Side-chain changes in a minibinder against a DUF423 domain-containing protein

The target is a DUF423 domain-containing protein from Bacteroidota.

Target sequence: MKEGKISDKAFIWAGSLITGTGVILGAMGAHWLRNNISIVDLQSFETGVRYQLIHGLAILILGVLPKSFQGTMVKFIFHAFWIGVMLFSGSIYLLATREVTMLHLGWLGPVTPVGGVFLITGWALLFFTSIRQVKEG

Starting minibinder: MKLTDDERFFINVLLIDAEAIKNIAKYDLEHGIKHPAYDNEATIKVLDALQDALREILRRSDQ

This is the structural model for those sequences.
């Protein structure tokens, strides 16, 4: 219990959940959705899966960062990543599957770029945190 | 409402990144580039609203 216990398990649980569900959604895209939605919508769906997988793994990585990275900034990076994935990939999934679900939620379109803002912010915060560690050291 | 320095920094980075995405949408609108998932004008409006809300949070934190 001498490691940074406050966030390590949460990052691993959230990262594994987001990554694991991303694998499941990818399998659904390859098998079920392929014949039920347009190729353009399938390509969008697959983009959503790709971003979910990347950022699920990024959240796992937060759980193993050195203690010198531990602080409020890592929490904000975590929130930016999971909120960004929910907004970015979640909106894409709902929009791409509208012909199967019959949920025509066109107003979700602008939600995707809002998700992108959060994802970019998470990486920006991680980058600036690394610069602070170099400058301090 | 009080914000820590880290919370202020997070909000300011969000504002900067929202501006960058808005500029991409403005470029796409200007050049007739369309995205199947969203409307470029709607994206600009939503990101404007997001930035306005974030600026208001910052303004309130100075009181």
């Amino acid at each position: 219990m001498k490691e940074g216990k406050i966030s390590d398990k949460a990052f691993i649980w959230a990262g594994s959940l987001i990554t694991g569900t991303g694998v499941i959604l990818g399998a659904m895209g390859a098998h079920w959705l392929r014949n039920n939605i347009s190729i353009v919508d399938l390509q969008s769906f697959e983009t959503g899966v790709r971003y979910q997988l990347i950022h699920g793994l990024a959240i796992l990585i937060l759980g193993v960062l050195p203690k010198s990275f531990q602080g409020t900034m890592v929490k904000f990076i975590f929130h930016a990543f999971w909120i960004g994935v929910m907004l970015f990939s979640g909106s894409i999934y709902l929009l791409a599957t509208r012909e199967v679900t019959m949920l025509h939620l066109g107003w979700l379109g602008p939600v995707t770029p809002v998700g992108g803002v959060f994802l970019i912010t998470g990486w920006a915060l991680l980058f600036f945190t690394s610069i602070r560690q170099v400058k301090e050291g | 409402m009080k914000l820590t320095d880290d919370e202020r920094f997070f909000i300011n980075v969000l504002l900067i990144d929202a501006e960058a995405i808005k500029n991409i949408a403005k470029y796409d609108l200007e050049h007739g580039i369309k995205h199947p998932a969203y409307d470029n004008e709607a994206t600009i409006k939503v990101l404007d609203a997001l930035q306005d809300a974030l600026r208001e949070i910052l303004r309130r934190s100075d009181q």

All structures and binding effects here are computed rather than measured, and only experiments could confirm them.

1. A37L ranks better than the starting design. Binder position 37 sits in the loop between the two helices, where alanine only grazes the target's Leu95 and Gly109. Leucine reaches further and settles against target Ser44, Ile92 and Leu95. The likely benefit is that its branched hydrocarbon tip covers a largely nonpolar patch that a methyl group leaves open. The change is kept, and this design becomes the baseline.

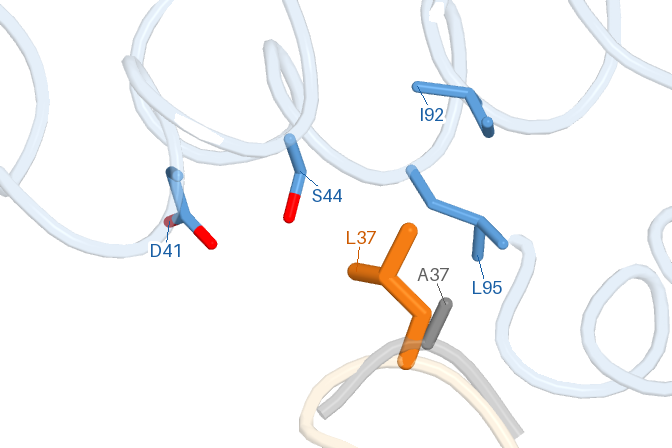
A37L beside target Asp41, Ser44, Ile92 and Leu95, with the old side chain in gray, the new one in orange and target residues in blue. In every panel, a dashed line is a polar contact in that particular model; the description keeps to bonds found in a majority of the models.

2. E7L+D17G, both in the first helix, ranks worse than the baseline. Leucine at binder position 7 lies against target Phe76, just as glutamate does. The binder's Asp17 rests on target Ile120 and hydrogen bonds to Thr121, including its backbone, whereas glycine only brushes target Val117. Binder Asp6 gains some packing against target Thr72. The lost hydrogen bonds and glycine's tendency to loosen a helix are plausible causes, though neither change is tested alone. Both are dropped.

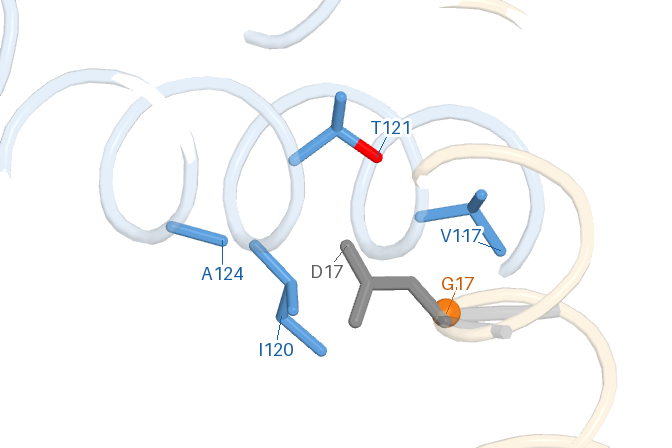
D17G with target Val117, Ile120, Thr121 and Ala124.

3. With D17A, the ranking stays about the same. Alanine gives up the hydrogen bonds to target Thr121 but sets its methyl group against Val117 and Ile120, and binder Asp6 again picks up packing with target Thr72. Those bonds therefore look dispensable, perhaps because alanine suits a helix and removes a charge from nonpolar surroundings. The baseline keeps Asp17.

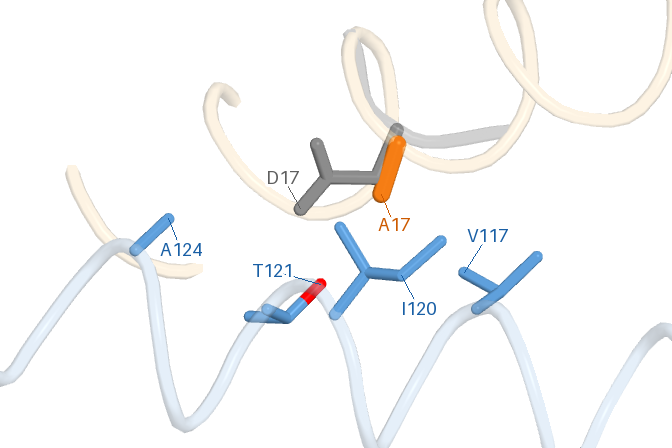
D17A facing target Val117, Ile120, Thr121 and Ala124.

4. I21V+L37I comes out roughly level with the baseline. In the binder's first helix, Val21 is one carbon smaller than isoleucine and holds on to target Val117 while losing Ile120. In the loop, Ile37 still meets target Ser44 and Ile92 but misses Leu95. The extra packing between binder Asp6 and target Thr72 appears here too. Both positions stay hydrophobic and keep part of their footing, which may be why the pair is tolerated. It is not carried forward.

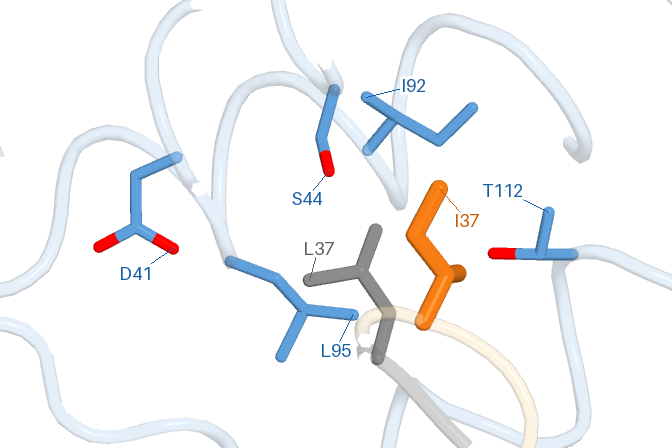
L37I among target Asp41, Ser44, Ile92, Leu95 and Thr112.

5. E7M makes no real difference to the ranking. Glutamate and methionine at this first-helix position both lean on target Phe76. Glutamate has two methylene groups ahead of its charge, and these may already supply what the ring can use, leaving little for a more hydrophobic side chain to add. The binder keeps Glu7.

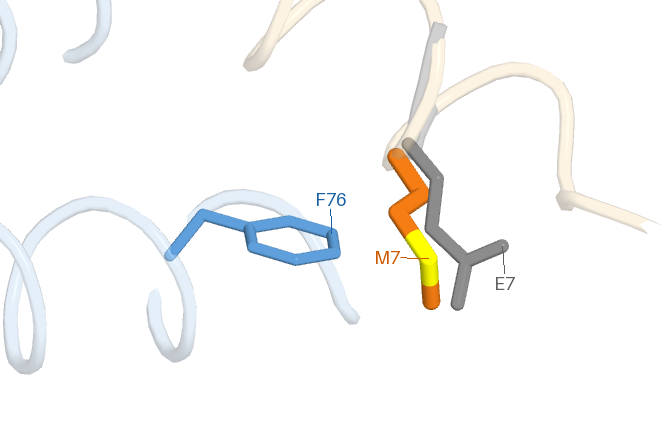
E7M next to target Phe76.

6. The design ranks worse with F10M+L50A. The binder's Phe10, in the first helix, spans target Phe76, Thr121 and Leu125, while methionine retains only Phe76. Nearby, binder Leu14 loses its contact with target Phe118. In the second helix, Leu50 has only a glancing contact with target Val114, and alanine has no lasting one. Replacing a broad, rigid ring with a flexible chain is the more obvious suspect, but shortening Leu50 could also weaken the binder's own packing. Neither change is kept.

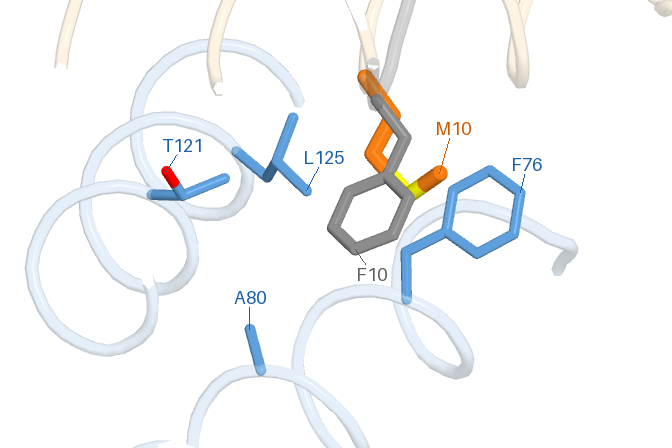
F10M with target Phe76, Ala80, Thr121 and Leu125.

7. L37I+Y38W, two adjacent loop changes, ranks worse. Binder Ile37 keeps target Ser44 and Ile92 and trades Leu95 for Thr112. Tryptophan at 38 keeps the tyrosine's contacts with target Thr112 and Pro113 but loses Gly109. Elsewhere, binder Pro36 comes away from target Val40, and binder Leu47 gains target Val117. Since L37I is tolerated in round 4, the bulky indole may be shifting the loop, although the combination itself could be responsible. The baseline stands.

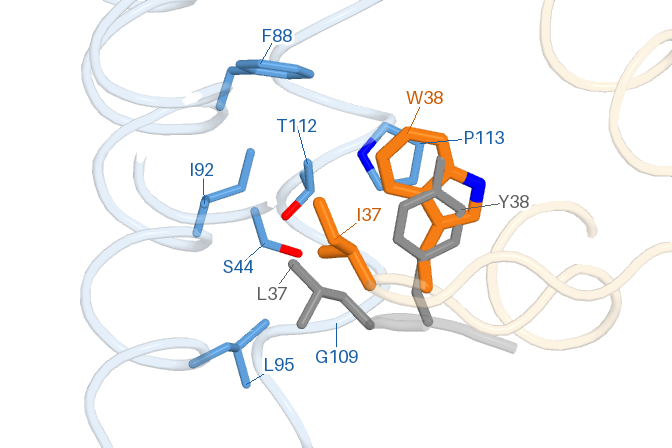
L37I+Y38W with target Ser44, Phe88, Ile92, Leu95, Gly109, Thr112 and Pro113.

8. D17W ranks worse than the baseline and is discarded. Tryptophan lies across target Ile120, Thr121 and Ala124, without the aspartate's hydrogen bonds to Thr121. Alanine also lacks those bonds and does no harm, so size is the likelier problem. Where binder and target helices run close together, a large ring can touch several residues and still make the overall fit less comfortable.

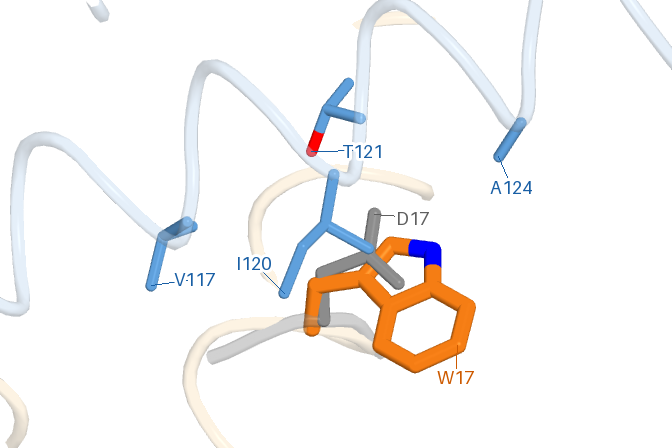
D17W against target Val117, Ile120, Thr121 and Ala124.

9. D6N leaves the ranking essentially unchanged. Near the start of the first helix, binder Asp6 hydrogen bonds to target Thr72 and touches Met73. Asparagine, similar in shape but neutral, loses that bond, keeps Met73 and adds target Phe76. Either the exchange is even, or a hydrogen bond at the rim of the interface, where water can compete, is worth little. Asp6 stays.

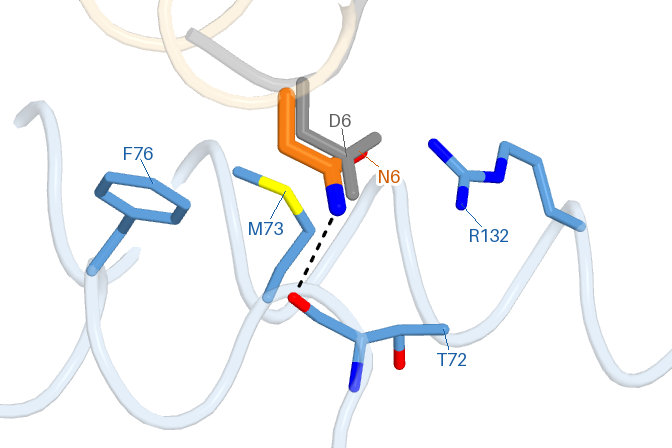
D6N near target Thr72, Met73, Phe76 and Arg132.

10. Y38S ranks about the same as the baseline. The binder's loop tyrosine covers target Gly109, Thr112 and Pro113, whereas serine reaches only Gly109. The contacts do not explain why losing the ring costs so little. Together with round 7, this suggests that the position may accept a smaller side chain more readily than a larger one. Tyr38 is retained.

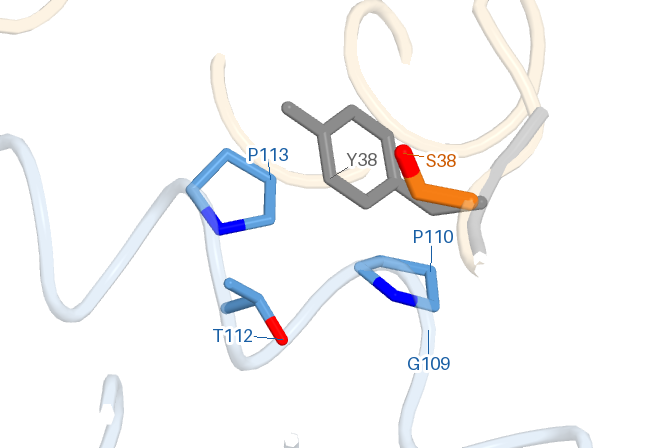
Y38S with target Gly109, Pro110, Thr112 and Pro113.

11. D17S+I21V ranks better. Binder Ser17 fits against target Val117 and Ile120, as alanine does, and also hydrogen bonds to Thr121. One helical turn along, binder Val21 keeps target Val117 and gives up Ile120, while binder Asp6 adds packing with target Thr72. Serine plausibly offers a useful combination: it is small, uncharged and able to pair with a threonine set among hydrophobic neighbors. I21V brings no evident gain in round 4, which points toward serine, but neither change is isolated, so the credit belongs to the pair. The baseline is now A37L+D17S+I21V.

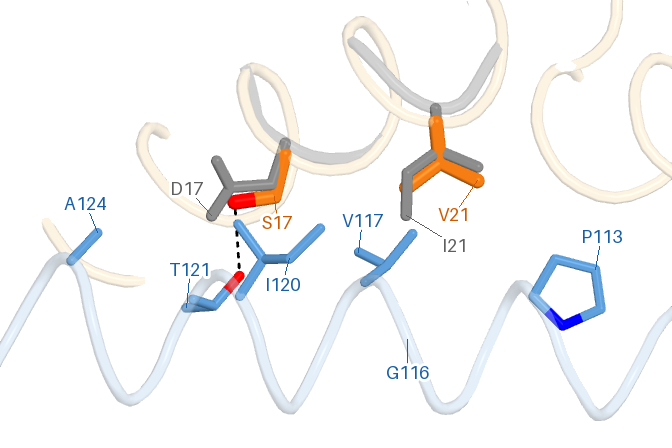
D17S+I21V along target Pro113, Gly116, Val117, Ile120, Thr121 and Ala124.

12. Adding A20F+I44V has little effect on the ranking. Binder Ala20, in the first helix, has no stable contact with the target, while phenylalanine there reaches target Ile120. Binder Val21 also gains target Pro113. Position 44 in the second helix makes no lasting contact as either isoleucine or valine. The new ring may be too peripheral to bury much surface, and both changes are left out.

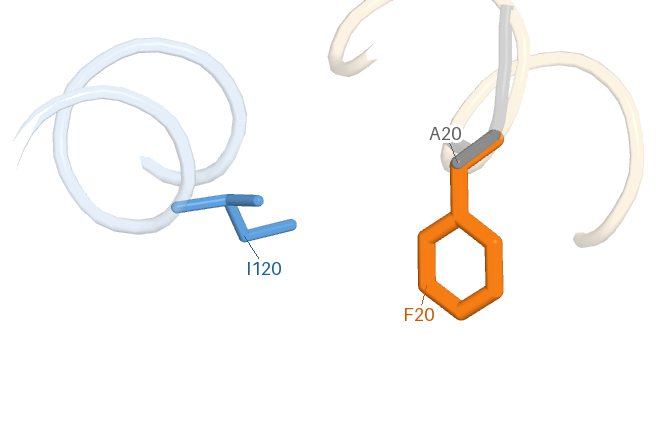
A20F beside target Ile120.

13. T43F+V46G, in the second helix, ranks far worse. Phenylalanine at binder position 43 touches target Pro113, as threonine already does, and glycine at 46 reduces the valine's packing against target Pro110 to a faint touch. The effects spread: binder Ser17 loses target Val117 and binder Tyr38 loses target Pro113, while binder Leu47 and Leu50 gain target Pro113 and Val114, respectively. This looks like a binder reseated by a new bulge beside a new gap, possibly with a helix weakened by glycine. The two effects cannot be separated, and the pair is rejected.

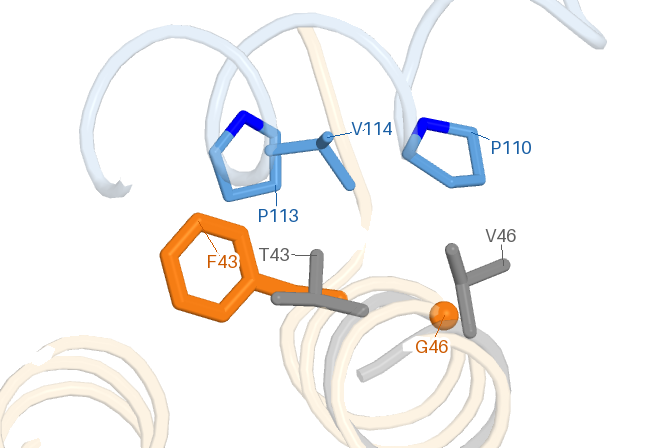
T43F+V46G opposite target Pro110, Pro113 and Val114.

14. I16A ranks on a par with the baseline. Neither isoleucine nor alanine at this first-helix position makes a persistent target contact, even though the binder's next residue, Ser17, is in the middle of the interface. Successive side chains on a helix point about 100 degrees apart, so sequence neighbors can have very different jobs. Ile16 remains.

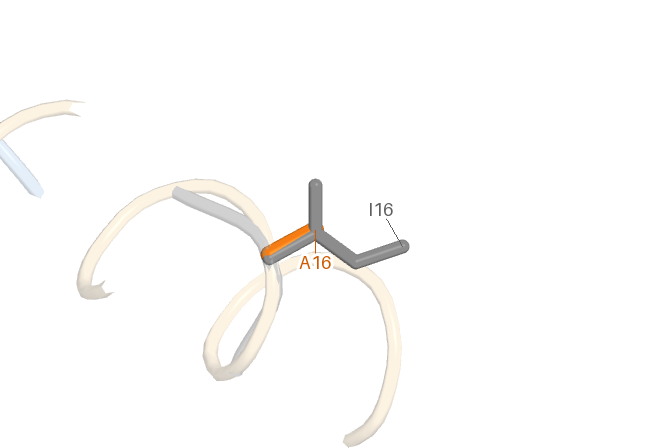
I16A, with no target residue close enough to be drawn.

15. After F9R, the ranking is much the same. Binder Phe9, in the first helix, contacts target Met73, Leu125 and Phe128. Arginine keeps only Met73 and brings its positive charge close to target Arg132. Both effects would ordinarily be unfavorable, so the contacts do not account for the result. A flexible arginine might turn its tip toward solvent, but that is a guess. The baseline keeps Phe9.

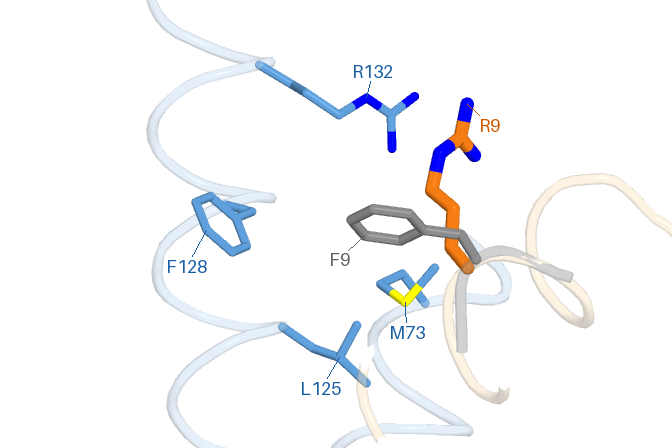
F9R with target Met73, Leu125, Phe128 and Arg132.

16. V21D+P36L ranks far worse than the baseline. Aspartate at binder position 21 still touches target Val117 and adds a hydrogen bond to its backbone, while leucine at loop position 36 meets target Val40 as proline does. A carboxylate on this nonpolar stretch must shed water, a cost that the hydrogen bond may not repay. Removing proline could also relax the loop that positions binder Leu37. Either or both may be responsible, and neither is kept.

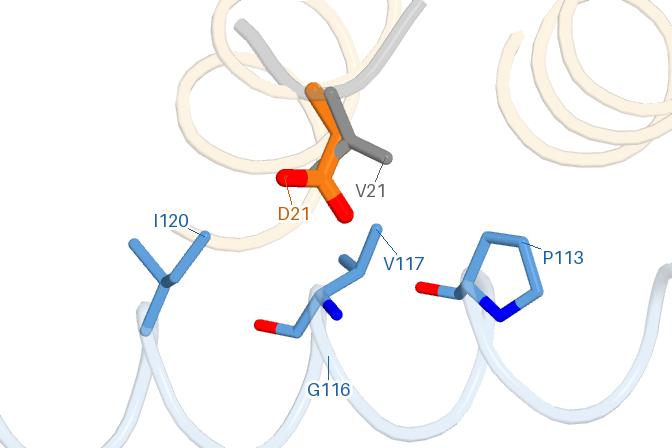
V21D with target Pro113, Gly116, Val117 and Ile120.

The best design overall is the baseline from round 11, A37L+D17S+I21V. It ranks better than the start, and its interface is predicted with confidence.

Final sequence: MKLTDDERFFINVLLISAEAVKNIAKYDLEHGIKHPLYDNEATIKVLDALQDALREILRRSDQ

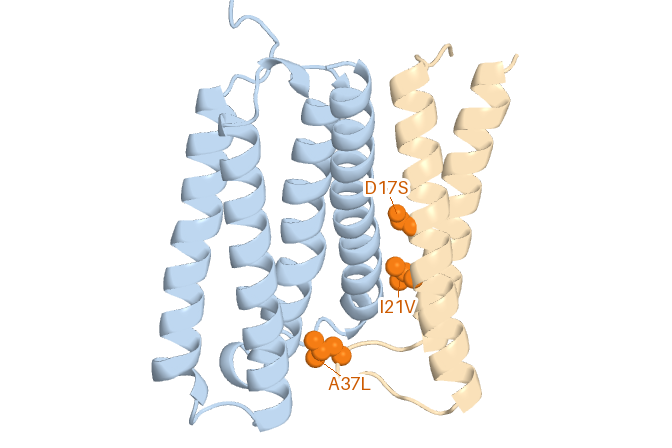
The whole final complex, with the target in pale blue, the binder in pale orange and the side chains changed by A37L+D17S+I21V as orange spheres.

The predictions favor a mostly hydrophobic binder face with closely matched side-chain sizes. On the first helix, Phe10, Val13, Leu14, Ala18 and Val21 cover the target surface formed by Phe76, Val117, Phe118, Thr121 and Leu125. An aromatic ring at 10 and a modest aliphatic residue at 21 look preferable, though that evidence comes from paired changes. Position 17 suits a small side chain, with serine bonding to target Thr121 in the best design, and alanine and aspartate ranking alike.

In the binder's loop, the clearest predicted gain is leucine at 37, reaching target Ser44, Ile92 and Leu95, and proline is the safer choice at 36. On the second helix, Thr43, Val46 and Leu47 cover target Pro110, Pro113, Val114 and Val117 and appear worth preserving. Binder positions 6, 7, 9, 16 and 38 each tolerate the single change tried there, without benefit.

The predictions argue against tryptophan at 17 and, less directly, against extra bulk at 38 or 43, glycine at helical positions 17 and 46, and a negative charge at 21.